Student: The target is a Rieske 2Fe-2S domain-containing protein from Actinomycetota.

Target sequence: MLEKLCSVTDIADGEARRFELGSLRIAVVHIGDDFYAIGDRCSHADISLAEGEVNASARTLECWKHGSCFSLETGAPNTFPATKAVPTYELRVDDGDLYVEVH

Starting minibinder sequence: SEAFFKAQVRHWIDVVRKHLKRKDMDSRRKVEAVKDLLEVTYAFSMQFAPPKFNGIIQELKNLIDRFKSEDDIREAIRILRKLT

Here is the predicted structure of the unmutated complex.
């Protein structure tokens, strides 16, 4: 099922934005020509990852509180204290709009 | 491994510096957030640090126990750098 999130222009290059789709919280990150979607809840603590720091070169999103870094490509943490991955989601761009595939 | 431990500590030094530089958070909230992070760092160090760092880990514990001000945040950075 595809859910419309926003226009591709609504998320500036280098920024993250949180979306709530029912019970799902999704952090969407814009880097250059790419968009990434991962679960918004840090797996260590109930902290929104969209509020964290985007690292464009590393393709990571860093939780602001304890600094757990998550791969935007895989959802896997590469620093403590997080040890569990967050989910990843597939994105589609159609006529300038951004959609997420959720099941 | 010692390299893994040092890399994680270097990362946390950077996180502590980011907290210290935040302008959207008052001093009390910064101190509380950094103290919480240092407790995580201490627990990690107790589990993974090479034994040669035991004295420095004790310095960290002593600082956490008296942690009250932004000056303590700056002292935390100095102690953590000794682990790297």

Tutor: All structures and effects discussed here come from computation, with none measured by experiment.

Student: What does Q8R do, in the binder's first helix?

Tutor: Computed binding goes down sharply. Q8 lies against the target's F80 and hydrogen-bonds to its backbone, whereas the arginine variant cannot be placed reliably on the target. The longer, charged side chain probably cannot reproduce that fit.

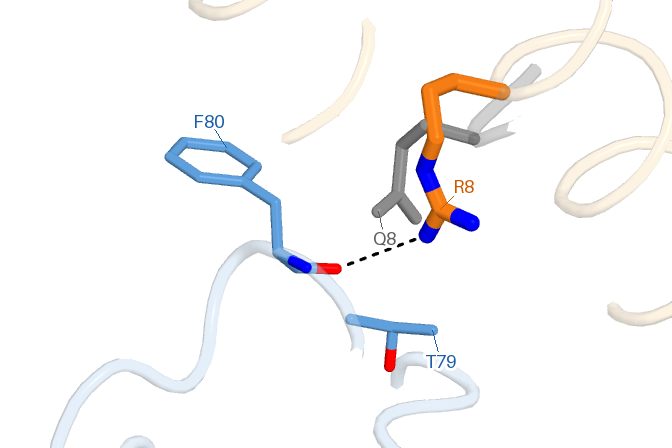
Q8R beside target T79 and F80, with the old side chain gray, the new one orange and target residues blue. Each close-up shows one of several predicted models, with close polar atoms joined by dashes; only those that persist from model to model count as bonds in the text.

Student: And V15Y, further along that helix?

Tutor: It is a much poorer predicted binder, with no dependable binding position. V15 rests on the target's G67. Glycine lets a neighbor come right up to the backbone, which likely leaves too little room for a tyrosine ring.

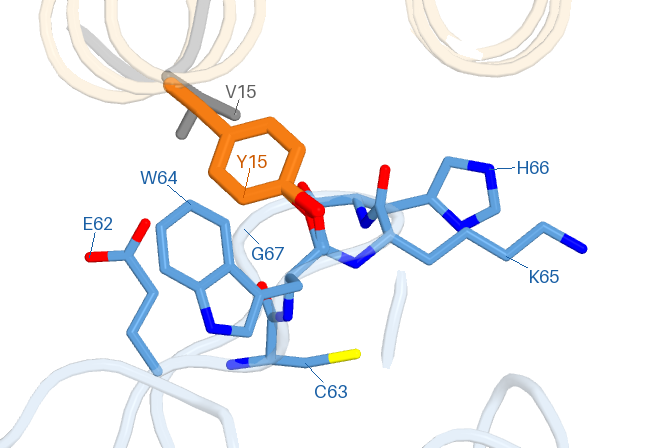
V15Y with target residues E62 through G67.

Student: What about H19G, one helical turn later?

Tutor: The calculation strongly disfavors it. H19 touches the target's W64 and hydrogen-bonds to the backbone of W64 and K65. Glycine has no side chain to do either, can loosen a helix, and leaves the modelled complex uncertain.

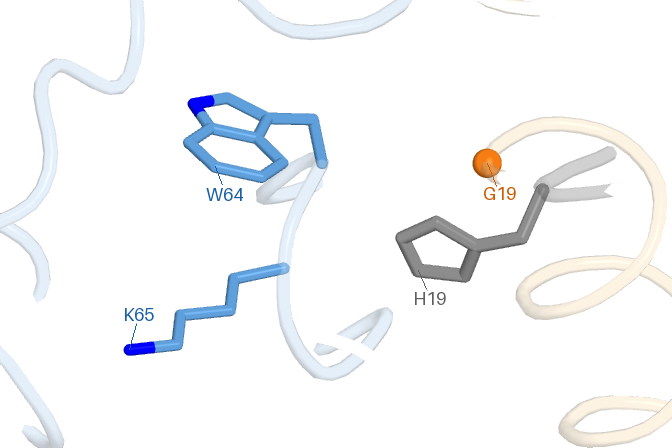
H19G with target W64 and K65.

Student: How does F4M fare, near the start of helix 1?

Tutor: Computed binding is about unchanged, so the parent stays. F4 leans on the target's F80, while methionine finds no lasting partner, and the binder's H11 stops touching target G67. Those contacts appear dispensable.

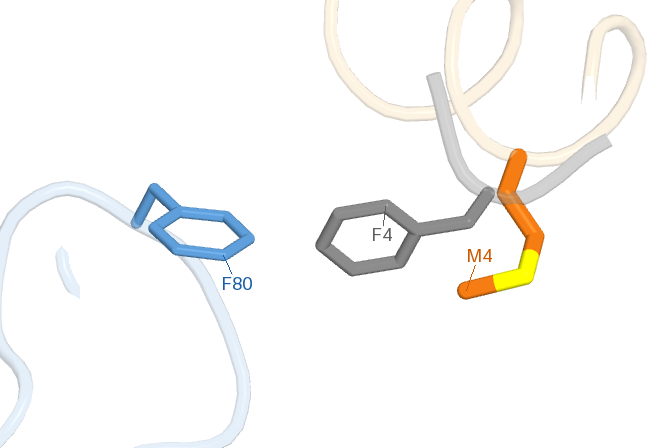
F4M with target F80.

Student: What happens with W12F, in the middle of that helix?

Tutor: It is predicted to improve binding and becomes the parent. Phenylalanine keeps the contact with target F80 but gives up tryptophan's hydrogen bond to the backbone of target H66, and binder H11 loses its packing against G67. Meanwhile, the binder's V40 gains contact with H66, and its F48 with F80. The smaller ring may let helix 2 settle closer.

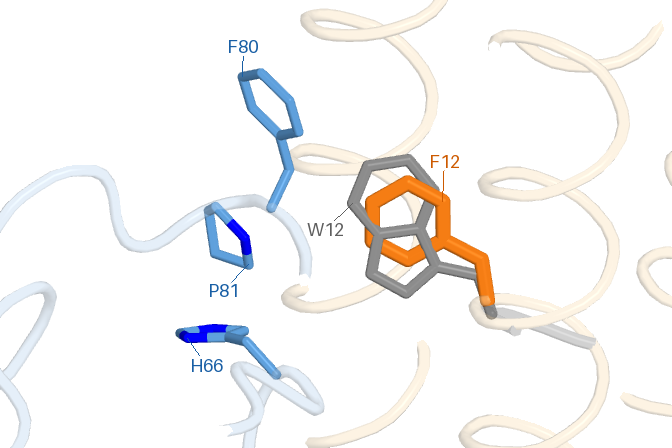
W12F with target H66, F80 and P81.

Student: And K18R, also in helix 1?

Tutor: This variant is a poorer predicted binder. K18 forms salt bridges with the target's E53 and E62, but arginine pairs only with E62. The charge is the same, so lysine's shape seems better suited to reaching both.

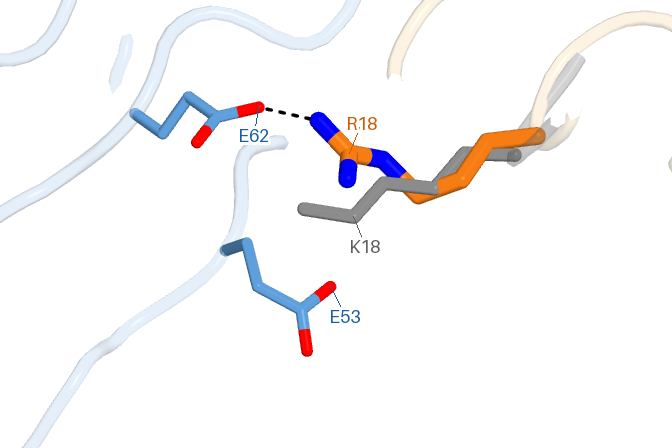
K18R with target E53 and E62.

Student: What does V40A do, in helix 2?

Tutor: Computed binding goes down. Valine touches the target's H66 and P81, while alanine retains only P81, presumably because it is too short to span them.

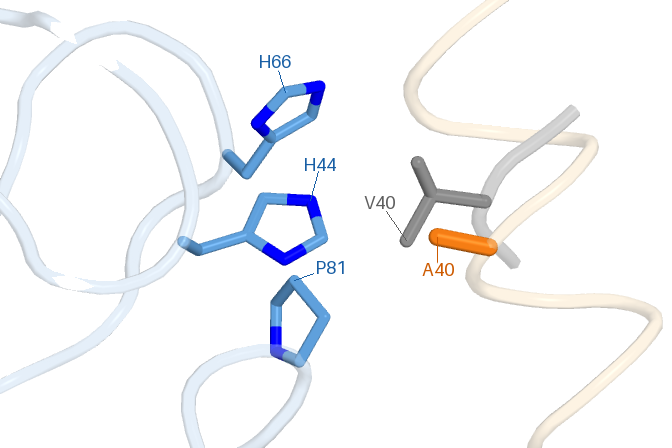
V40A with target H44, H66 and P81.

Student: What about K18E?

Tutor: It is predicted to impair binding severely, and no reliable arrangement of the complex emerges. A negative charge replaces the lysine that paired with target E53 and E62, probably turning attraction into repulsion.

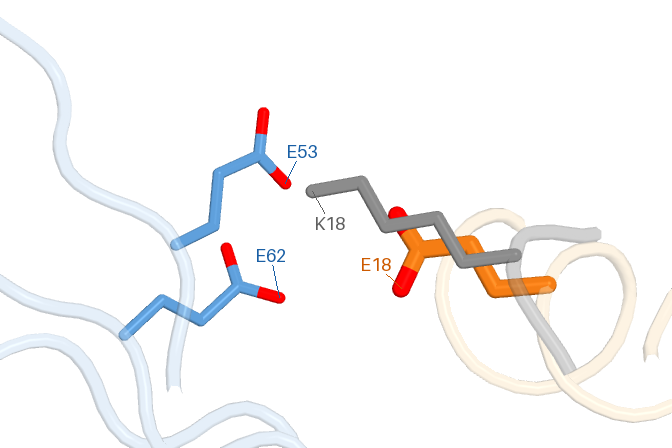
K18E with target E53 and E62.

Student: How does V15P compare with the parent?

Tutor: It is heavily disfavored by the calculation, and its placement is uncertain. Proline lacks the backbone NH a helix needs and may distort the stretch where valine meets target G67. Together with the tyrosine result, this suggests a need for a compact side chain on an intact helix.

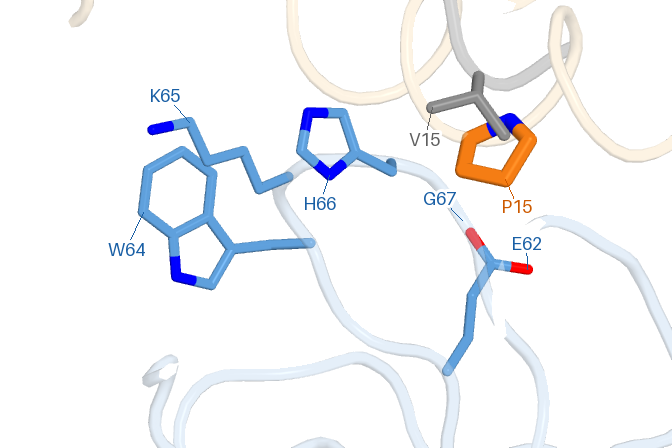
V15P laid onto the parent's pose, with target E62, W64, K65, H66 and G67.

Student: And V40Q?

Tutor: Binding is predicted to weaken. Glutamine keeps the contact with target H66 but loses P81, the reverse of alanine. Valine's branched, nonpolar shape appears to serve both neighbors better than either replacement.

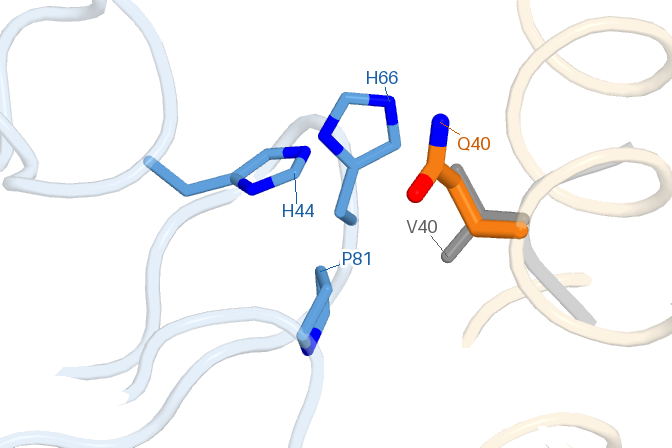
V40Q with target H44, H66 and P81.

Student: What does F53Y do, in the binder's third helix?

Tutor: The calculation shows no real preference, and the parent stays. Neither ring makes sustained contact with the target, so the added hydroxyl has no evident partner there.

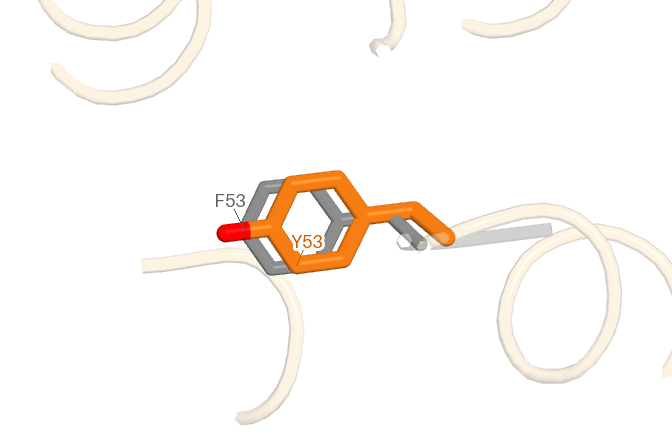
F53Y, with no target residue near enough to be drawn.

Student: What about F12L?

Tutor: Computed binding drops steeply. F12 sits against the target's F80, but with leucine the binder has no well-defined position. Since tryptophan and phenylalanine both support a complex, I infer that this site needs an aromatic ring, and being hydrophobic is not enough.

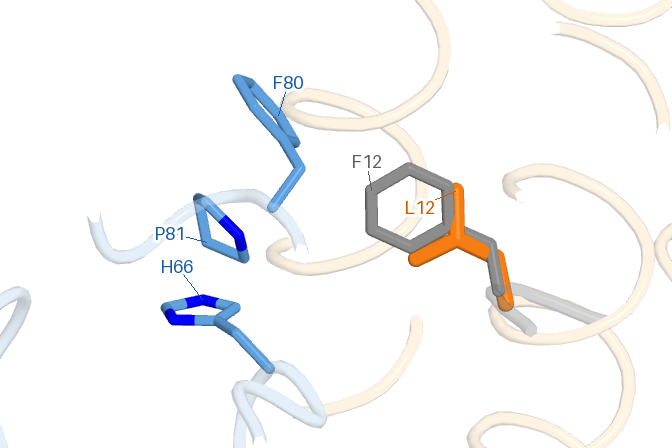
F12L with target H66, F80 and P81.

Student: And L37I, in helix 2?

Tutor: The calculation disfavors it. Isoleucine still touches the target's H66, as leucine does, but the binder's D36 loses its hydrogen bond to H66 and V40 loses contact with it too. Branching nearer the backbone may shift how this helix meets the histidine.

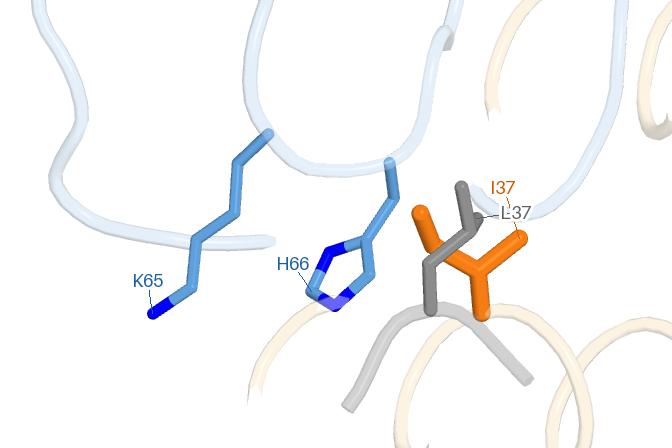
L37I with target K65 and H66.

Student: How does A33E fare, earlier in the same helix?

Tutor: It is a better predicted binder and is carried forward, making the parent W12F+A33E. Alanine has no lasting contact with the target. Glutamate reaches far enough to lie against the target's W64 and form a salt bridge with K65, which plausibly explains the gain.

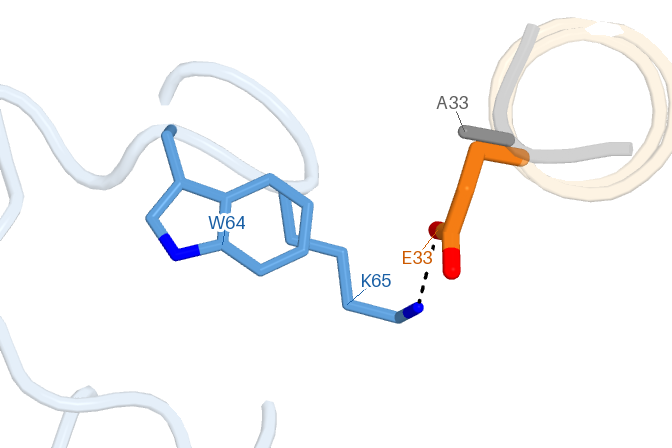
A33E with target W64 and K65.

Student: What happens with R29I, near the start of helix 2?

Tutor: Computed binding falls. Arginine only grazes the target's W64, and isoleucine makes no persistent contact. So small a change in contacts does not really explain the result.

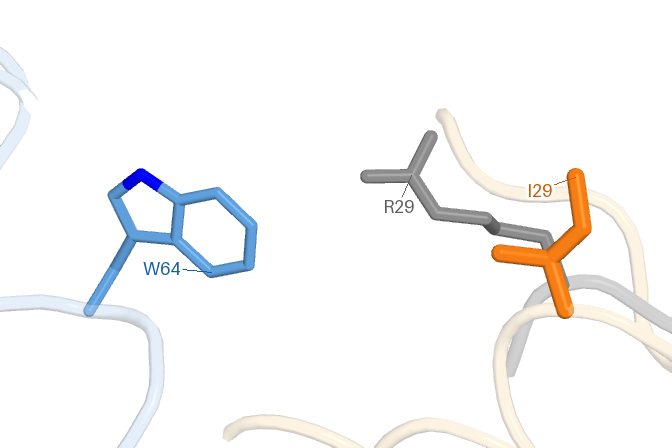
R29I with target W64.

Student: And T41V, also in helix 2?

Tutor: Predicted binding stays about level, and the parent is kept. Valine swaps threonine's hydroxyl for a methyl group at similar size, and neither residue steadily engages the target.

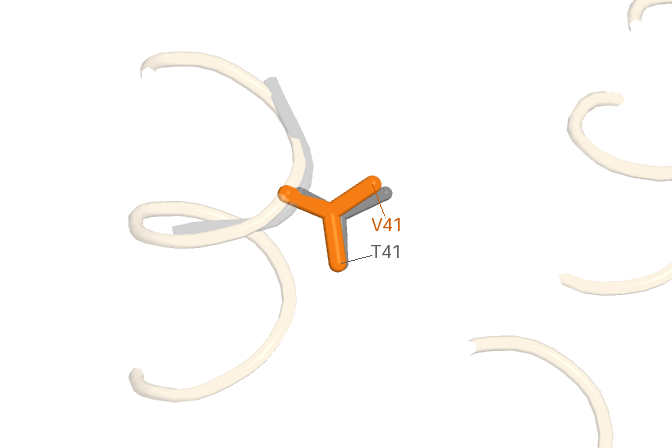
T41V, with no target residue near enough to be drawn.

Student: What does K18E do in the current parent?

Tutor: Again it is a far poorer predicted binder. The salt bridges to target E53 and E62 vanish, and binder H19 loses its hydrogen bond to the W64 backbone. The binder's V15 gains contact with H66 and its M25 with W64, but these apparently cannot offset placing an acid near acids.

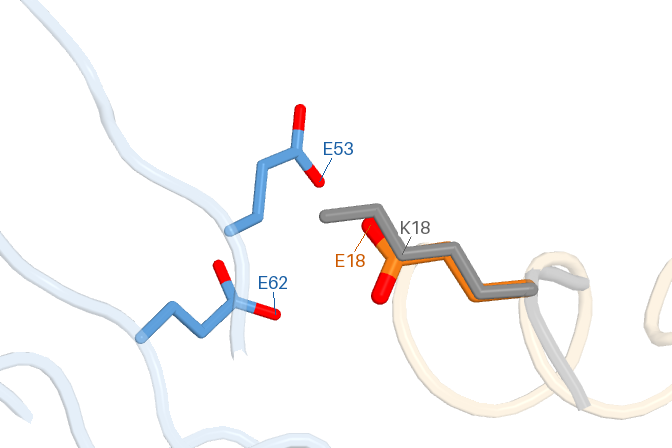
K18E in the W12F+A33E parent, with target E53 and E62.

Student: What about M25W, in the loop between helices 1 and 2?

Tutor: Computed binding goes up greatly, and the variant becomes the parent. Methionine only brushes the target's W64, whereas tryptophan packs against it. The broad aromatic surface seems to outweigh the loss of binder H19's hydrogen bond to the W64 backbone.

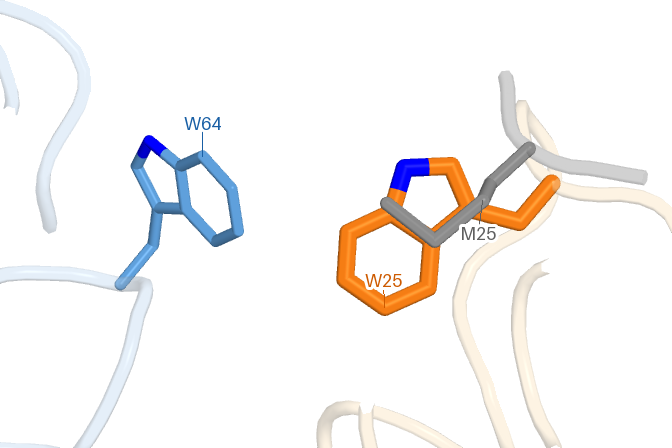
M25W with target W64.

Student: Which design is best overall?

Tutor: W12F+M25W+A33E is a far better predicted binder than the starting design, and its interface is modelled with confidence.

Final sequence: SEAFFKAQVRHFIDVVRKHLKRKDWDSRRKVEEVKDLLEVTYAFSMQFAPPKFNGIIQELKNLIDRFKSEDDIREAIRILRKLT

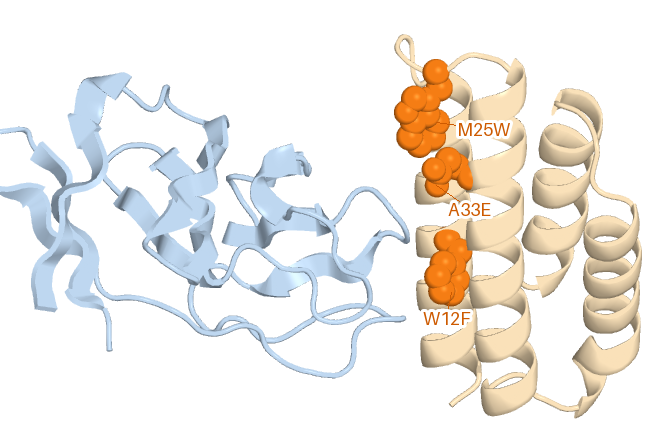
The whole final complex, with the target pale blue, the binder pale orange and side chains that differ from the start as orange spheres.

Student: What does this target want from a binder?

Tutor: The predictions favor close packing around its loop residues W64, H66 and F80, with complementary charges alongside. Target F80 is best met by phenylalanine at binder position 12 and glutamine at 8. The binder's F44 and F48 also touch it, though their importance is untested. Target W64 suits tryptophan at 25 and histidine at 19, which also hydrogen-bonds to the K65 backbone.

Around target H66 and P81, the calculation prefers leucine at binder position 37 and valine at 40, with D36 supplying a hydrogen bond. Valine at 15 fits against target G67. For charge, it favors lysine at 18 facing target E53 and E62, and glutamate at 33 facing K65. Arginine is preferred to isoleucine at 29, for unclear reasons.

The predictions argue most strongly against an acid at binder position 18, a bulky ring or proline at 15, glycine at 19, arginine at 8 and leucine at 12. Even conservative replacements at 18 and 37 are disfavored, while those tried at 4, 41 and 53 make little computed difference.